User: The target is the peptidase C39 domain-containing protein from Planctomycetes bacterium Pan216.

Target sequence: MGSEEPARVMRHVPQRTKVDCGVAVLAMLADVSYKRAERTLREVSFMPPGLIGDGVTEQNLLLSLVQLTSQWWQLGFGGGTSLAEWERPEDRAAIVVSPNGRTNLHWVAYEKGEIYDPHSDGSCSLVDYERAHWKVKTTLRRDQSKLGEFQLRQMEAFRIF

Starting minibinder: MDKELQKAIIVILAGIPPKDAEKTFNKLEKVKDNEKAMKKIVKEAKKKLEKKAKKNGVDLFKQ

Predicted structure:
């Protein structure tokens, strides 16, 4: 009987507008509906939701991920590398990509070699991804290590959540 | 504690290396009853993270 069930493949969630890719990425990474992801982003925001104008910010996605998953997430920067050259984490990630590192910012989700682009109909391998040559600007990597668990417990004990 | 301060702490601790985050959290814990001291630690760390983010073309705290 055992643990023969395969690991759940992350569900692809398409974006609904030109500026809500971060909502879709949150829904995918946190395994929640688009509507719940959108609501959570509004609840954690320091400012009115930027969903209409500028999309989802890194800090609001980070805060929403921590809240919805009860897991720690680490913020990082791409340092000028392309997505194809990006050092792939072992765990899930949200990634901001840009063709030139400055404009046309776009959120995608990543898990186990697969890119989940909200603009696409489904996922594809990173090797085959049409925007693999785009630059990585910002990442949010799930951190289930002992250090990540410690940080999450420290935040909870400190009453930050 | 102020909700905006709580959010800033989470973003800052997530944006620096985990071992540095542990050190920063320990500083905050030592002054947890002194909101002014906490805000000072957070403000200094936020400025450093903002500077690093802007070098990478990212505006983490735009509002």
């Amino acid at each position: 009987m055992g643990s023969e069930e395969p690991a759940r493949v992350m569900r692809h969630v398409p974006q609904r507008t030109k500026v809500d890719c971060g909502v879709a990425v949150l829904a995918m990474l946190a395994d929640v509906s688009y509507k719940r992801a959108e609501r959570t982003l509004r609840e954690v925001s320091f400012m009115p939701p930027g969903l209409i104008g500028d999309g989802v910010t890194e800090q609001n996605l980070l805060l929403s991920l921590v809240q919805l998953t009860s897991q720690w997430w680490q913020l990082g920067f791409g340092g000028g590398t392309s997505l194809a050259e990006w050092e792939r984490p072992e765990d899930r990630a949200a990634i901001v990509v840009s063709p030139n590192g400055r404009t046309n910012l776009h959120w995608v989700a990543y898990e186990k070699g697969e890119i989940y682009d909200p603009h696409s109909d489904g996922s594809c391998s990173l090797v085959d991804y049409e925007r693999a040559h785009w630059k990585v600007k910002t990442t949010l990597r799930r951190d289930q290590s002992k250090l990540g668990e410690f940080q999450l417990r420290q935040m909870e004990a400190f009453r930050i959540f | 504690m102020d909700k905006e301060l709580q959010k800033a702490i989470i973003v800052i601790l997530a944006g620096i290396p985990p071992k540095d985050a542990e050190k920063t959290f320990n500083k905050l814990e030592k002054v947890k009853d002194n909101e002014k001291a906490m805000k000072k630690i957070v403000k200094e760390a936020k400025k450093k993270l903002e500077k690093k983010a802007k070098k990478n073309g990212v505006d983490l705290f735009k509002q």

All structures and effects on binding here are computed predictions, not measurements.

What does A14M do to the binder?

Expert: Ala14 touches target Leu62 and Trp72, and its backbone hydrogen-bonds to Gln74 and Leu75. The replacement is predicted to be very damaging, so the start remains the reference. Methionine reaches target Glu58 and Gln59 but loses the Leu75 bond, suggesting that its bulk displaces the backbone.

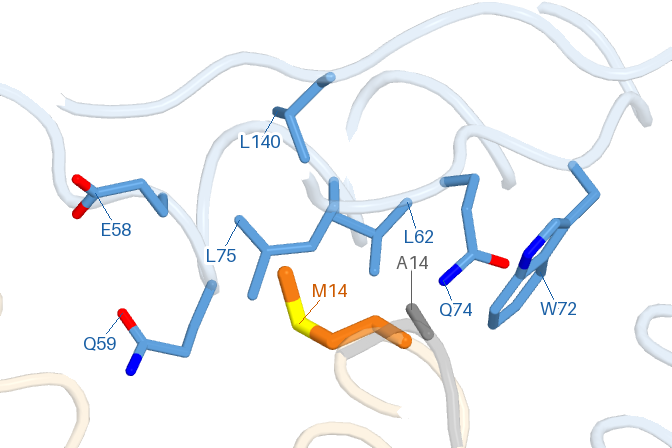
A14M (old side chain gray, new orange) amid target residues in blue, including Leu62, Trp72 and Leu75. Throughout, dashed lines are the polar contacts of just the one model drawn; the description keeps to bonds found in a majority of the models.

User: And E22D with E29F?

Expert: Glu22 grazes target Phe150, while Glu29 rests on Phe158. The pair is predicted to be tolerated, leaving the reference unchanged. Asp22 hydrogen-bonds to target Gln154 and Phe29 keeps the Phe158 contact, without evident benefit.

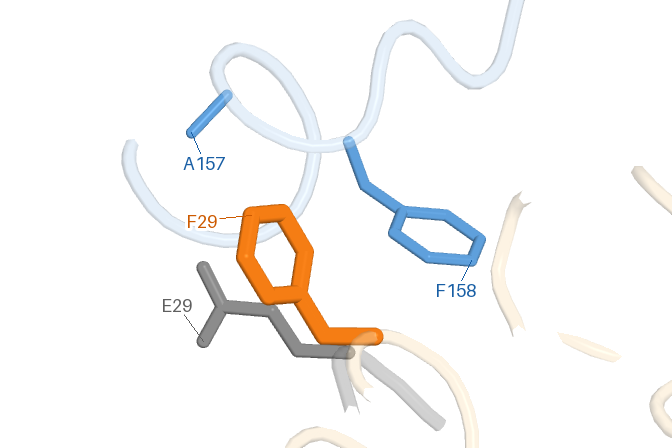
E29F beside target Ala157 and Phe158.

User: What about Q6N with F25L?

Expert: Gln6 touches target Ile160; Phe25 lies against Gln154, Met155 and Phe158. Predicted affinity is higher, and this design becomes the reference. Leu25 keeps those partners, while Asn6 adds a hydrogen bond to target Ile160's backbone. Either replacement could be responsible.

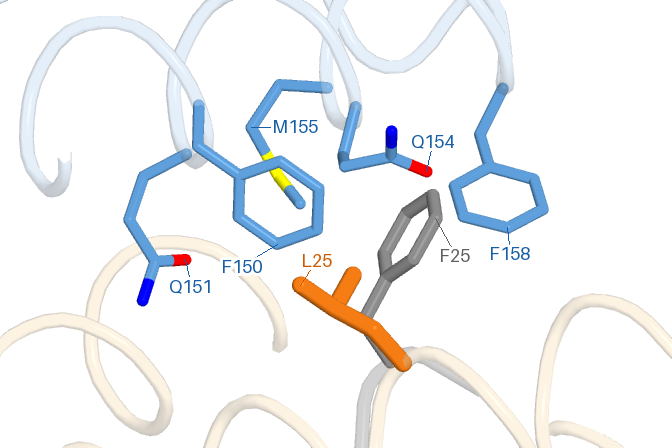
F25L with target Gln154, Met155 and Phe158.

User: How does K52Q fare?

Expert: Lys52 leans on target Phe77. The change is computed to be neutral and is not kept. Glutamine meets the same ring, so the charge seems dispensable.

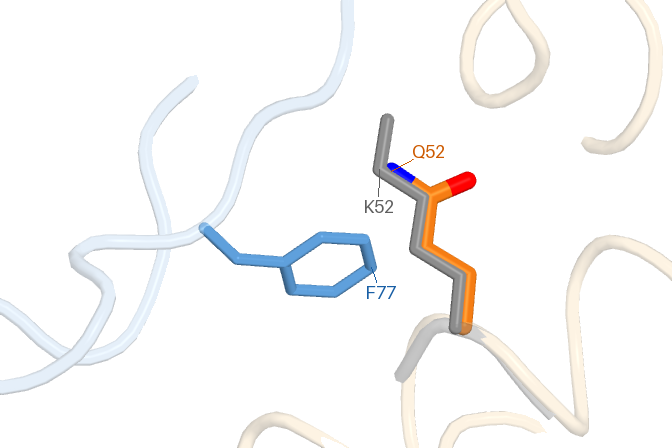
K52Q beside target Phe77.

User: And E4Q with I9R?

Expert: Glu4 contacts target Phe46, and Ile9 contacts Met155 and Ile160. Predicted affinity is far lower, with no reliable binding arrangement. Putting a charge against that nonpolar patch is a plausible cause, though Gln4 may contribute.

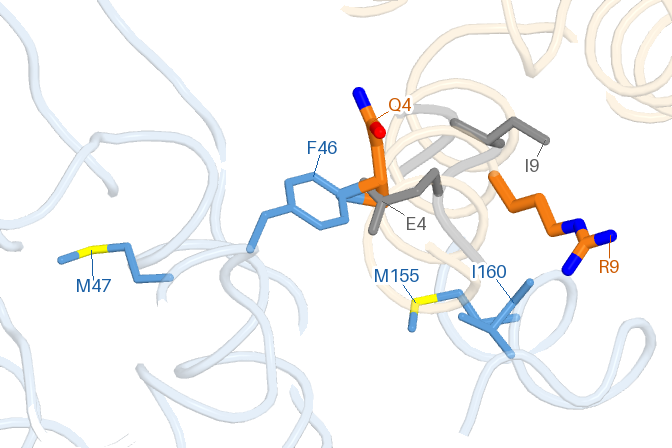
I9R and E4Q with target Phe46, Met155 and Ile160.

User: What happens with V11H and L13N?

Expert: Val11 meets target Gln59, Leu62 and Leu63; Leu13 meets Trp72 and Met155. The pair is expected to hurt badly. The binder cannot be placed with confidence, perhaps because two hydrophobic contact residues turn polar.

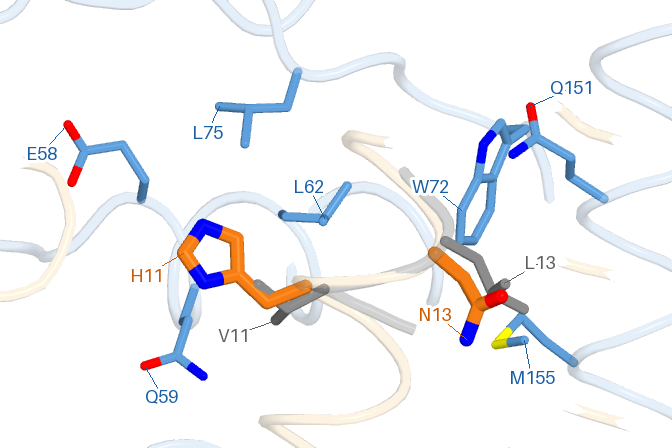
L13N and V11H near target Gln59, Leu62, Trp72 and Met155.

User: And V42A?

Expert: Val42, in the binder's third helix, makes no lasting target contact. Predicted affinity barely moves, and the reference stands. Alanine also stays off the target, and contacts lost elsewhere, with target Met155 and Gly79, appear to cost little.

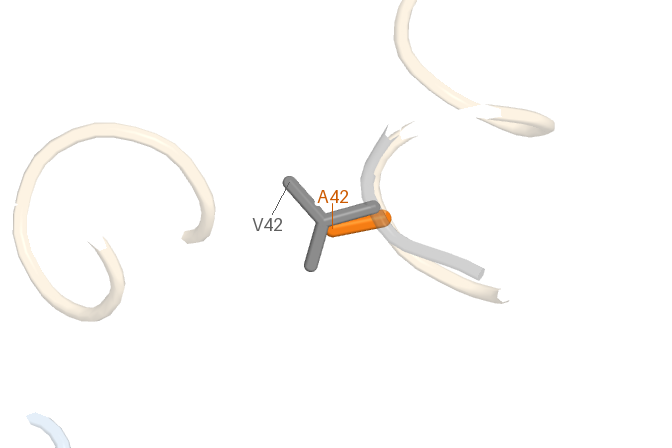
V42A, with no target residue close enough to draw.

User: How about A14S with L60T?

Expert: Ala14 sits against target Leu62 and Trp72; Leu60 touches Leu75 and hydrogen-bonds through its backbone to Gln59. This design is computed to be unfavorable. Ser14 preserves alanine's contacts while Thr60 disengages, which points toward the lost leucine without isolating it.

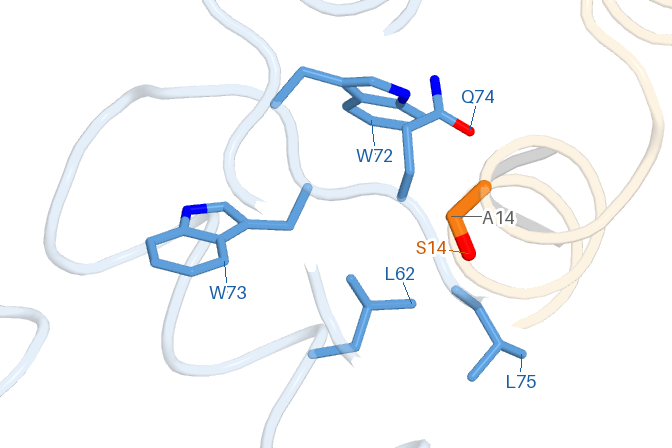
A14S with target Leu62, Trp72 and Leu75.

User: What does N56F do?

Expert: Asn56 touches target Phe77 and hydrogen-bonds to Gly79's backbone. The replacement is predicted to be tolerated but is not adopted. Phenylalanine lies against both residues, perhaps trading the bond for comparable packing.

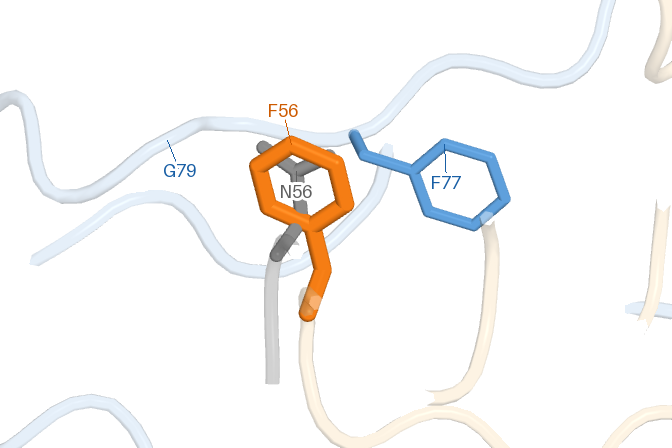
N56F beside target Phe77 and Gly79.

User: And L25S?

Expert: Leu25, in the binder's second helix, contacts target Gln154, Met155 and Phe158. Serine is predicted to be advantageous and joins the reference. It touches target Phe150 and hydrogen-bonds to Gln151 and Gln154, whose amides probably suit a small hydroxyl group. Elsewhere, binder Lys7 leaves target Val44 and Phe46 and bonds to Asn60, while binder Asn6 loses its hydrogen bond.

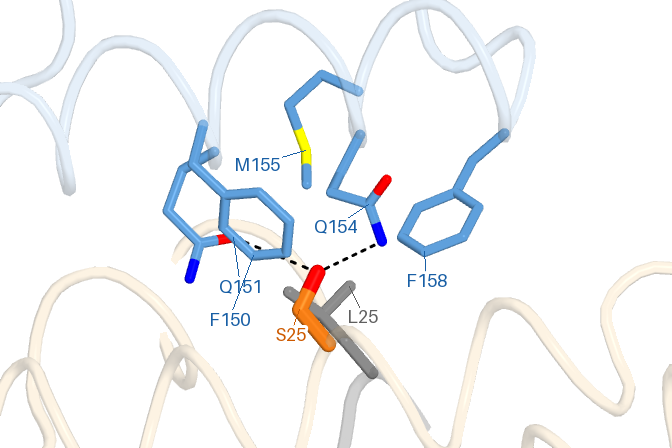
L25S among target Phe150, Gln151 and Gln154.

User: What about A14L with L49M?

Expert: Ala14 adjoins target Leu62 and Trp72, and Leu49 touches Phe77. The pair is computed to be highly unfavorable, and no dependable complex emerges. Crowding at binder position 14 would fit the A14M result, although Met49's share is unknown.

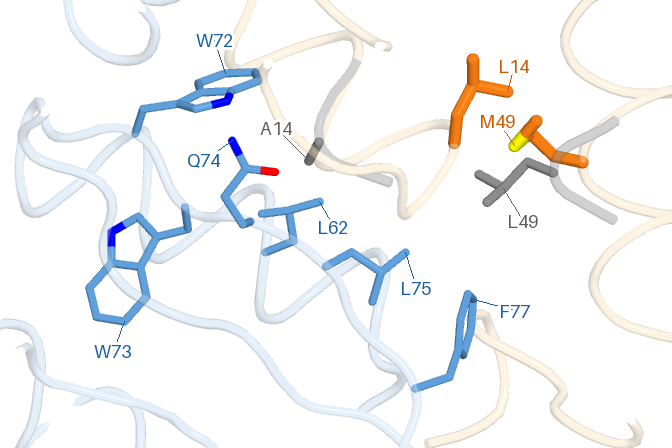
A14L and L49M overlaid on the earlier pose, with target Leu62, Trp72 and Phe77.

User: How does L13F fare?

Expert: Leu13 now touches target Trp72 and Gln151. Predicted affinity is much lower. Phenylalanine meets target Trp72 and Met155, and binder Ala21 loses its backbone bond to target Gln151. The larger ring may shift the neighboring helix.

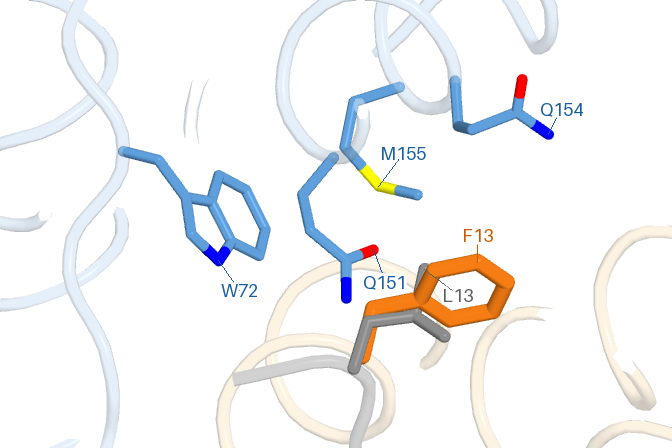
L13F with target Trp72, Gln151 and Met155.

User: And L49R with G57P?

Expert: Leu49 rests on target Phe77, while Gly57, in a binder loop, only brushes target Gly101. This design is predicted to be severely damaging, and its placement is uncertain. Arginine may spoil the hydrophobic packing, or proline may strain the loop.

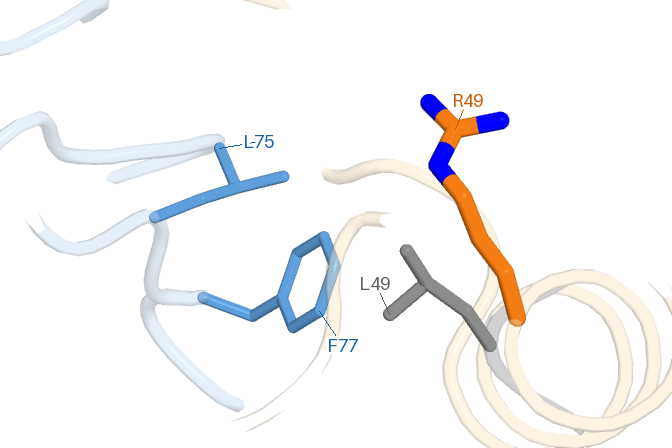
L49R overlaid on the earlier pose, beside target Leu75 and Phe77.

User: What do E22Q and L28A do?

Expert: Glu22 contacts target Leu147 and Phe150; Leu28 contacts Phe158. Predicted affinity is essentially unchanged, so neither is carried forward. Both new residues keep those partners, suggesting some freedom in charge and size here.

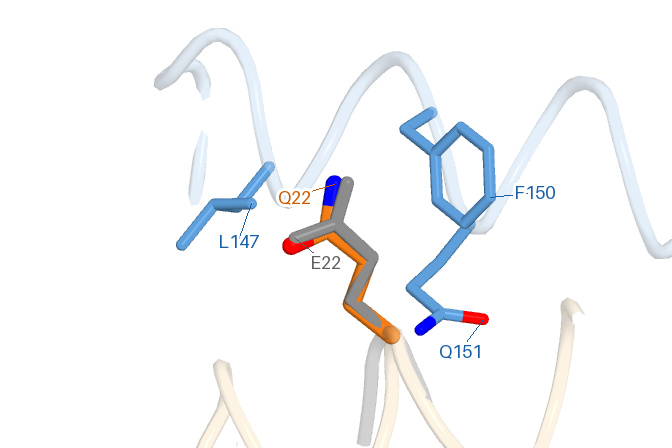
E22Q near target Leu147, Phe150 and Gln151.

User: How about K3Y with K62R?

Expert: Lys3 touches target Phe46, and Lys62 skims Gln59. The pair is expected to help and enters the reference. Tyr3 lies against target Val44 and Phe46 and hydrogen-bonds to Val44's backbone, while Arg62 forms a salt bridge with target Glu58. These may secure both ends of the binder, but their contributions cannot be separated.

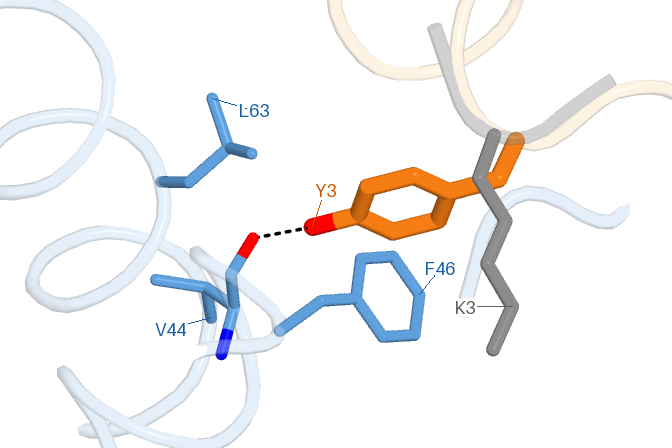
K3Y with target Val44, Phe46 and Leu63.

User: And S25A with N56R?

Expert: Ser25 hydrogen-bonds to target Gln151 and Gln154; Asn56 bonds to Gly79 and touches Phe77. Predicted affinity is lower. Both replacements still touch the target, but those bonds vanish. Since N56F gives up the Gly79 bond at no apparent cost, the missing serine hydroxyl is the likelier cause.

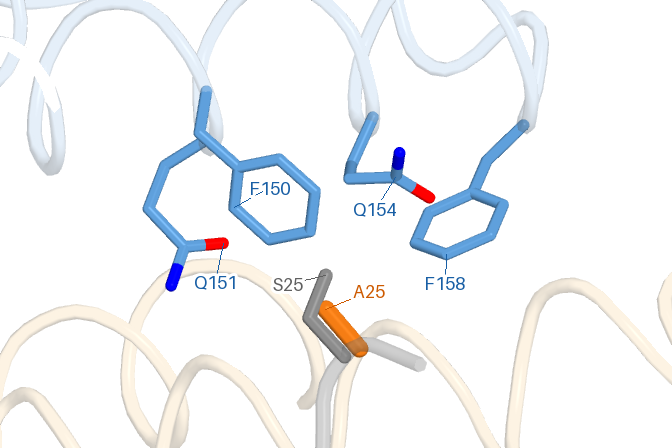
S25A among target Phe150, Gln151 and Gln154.

User: What does A53L do?

Expert: Ala53, in the third helix, sits against target Phe77. Leucine is expected to hurt greatly. It still touches the ring, but binder Leu49 no longer does, and binder Asn56 loses its bond to target Gly79. The added bulk probably wedges the helix away.

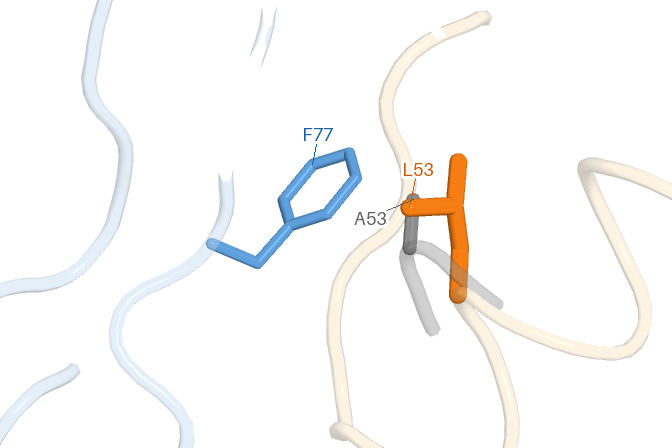
A53L beside target Phe77.

User: And I9K with F61Y?

Expert: Ile9 contacts target Met155, Phe158 and Ile160; Phe61 grazes Gln59. This design is computed to be strongly unfavorable. Tyr61 settles against target Gln59, but Lys9 finds no stable partner. As with I9R, charge seems ill suited to this patch, though neither replacement appears alone.

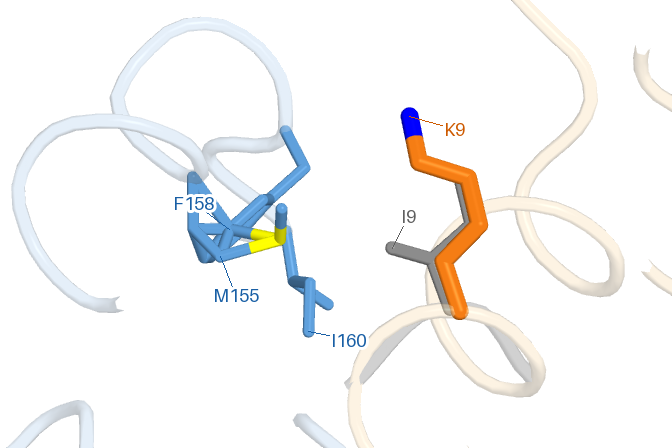
I9K with target Met155, Phe158 and Ile160.

User: Which design is best overall?

Expert: The one carrying K3Y, Q6N, F25S and K62R. Its predicted affinity is far higher than the start's, and its interface is modelled with confidence.

Final sequence: MDYELNKAIIVILAGIPPKDAEKTSNKLEKVKDNEKAMKKIVKEAKKKLEKKAKKNGVDLFRQ

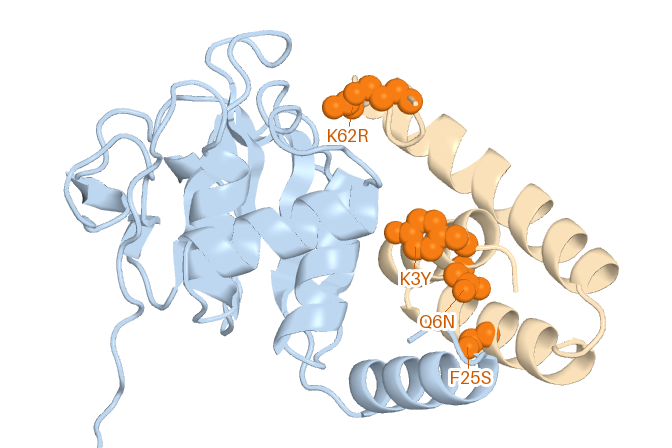
The final complex, with the target pale blue, the binder pale orange and side chains differing from the start as orange spheres.

User: What does this target want from a binder?

Expert: The predictions favor a hydrophobic first helix, with binder Ile9, Ile10, Leu13 and Ala14 covering target Leu62, Trp72, Met155 and Ile160. Binder Leu49 and Ala53 add nonpolar packing against target Phe77, as does binder Leu60 against target Leu75.

Around that core, they favor well-placed polar groups, most clearly binder Ser25 facing target Gln151 and Gln154. Binder Tyr3, against target Val44 and Phe46, and binder Arg62, opposite target Glu58, are favored as a pair. Binder positions 22, 28, 29, 42, 52 and 56 each accept some variation.

The predictions argue against extra bulk at binder positions 13, 14 and 53. Less certainly, because the evidence comes from paired replacements, they discourage charge at 9 or 49, polar residues at 11 or 13, proline at 57 and threonine at 60.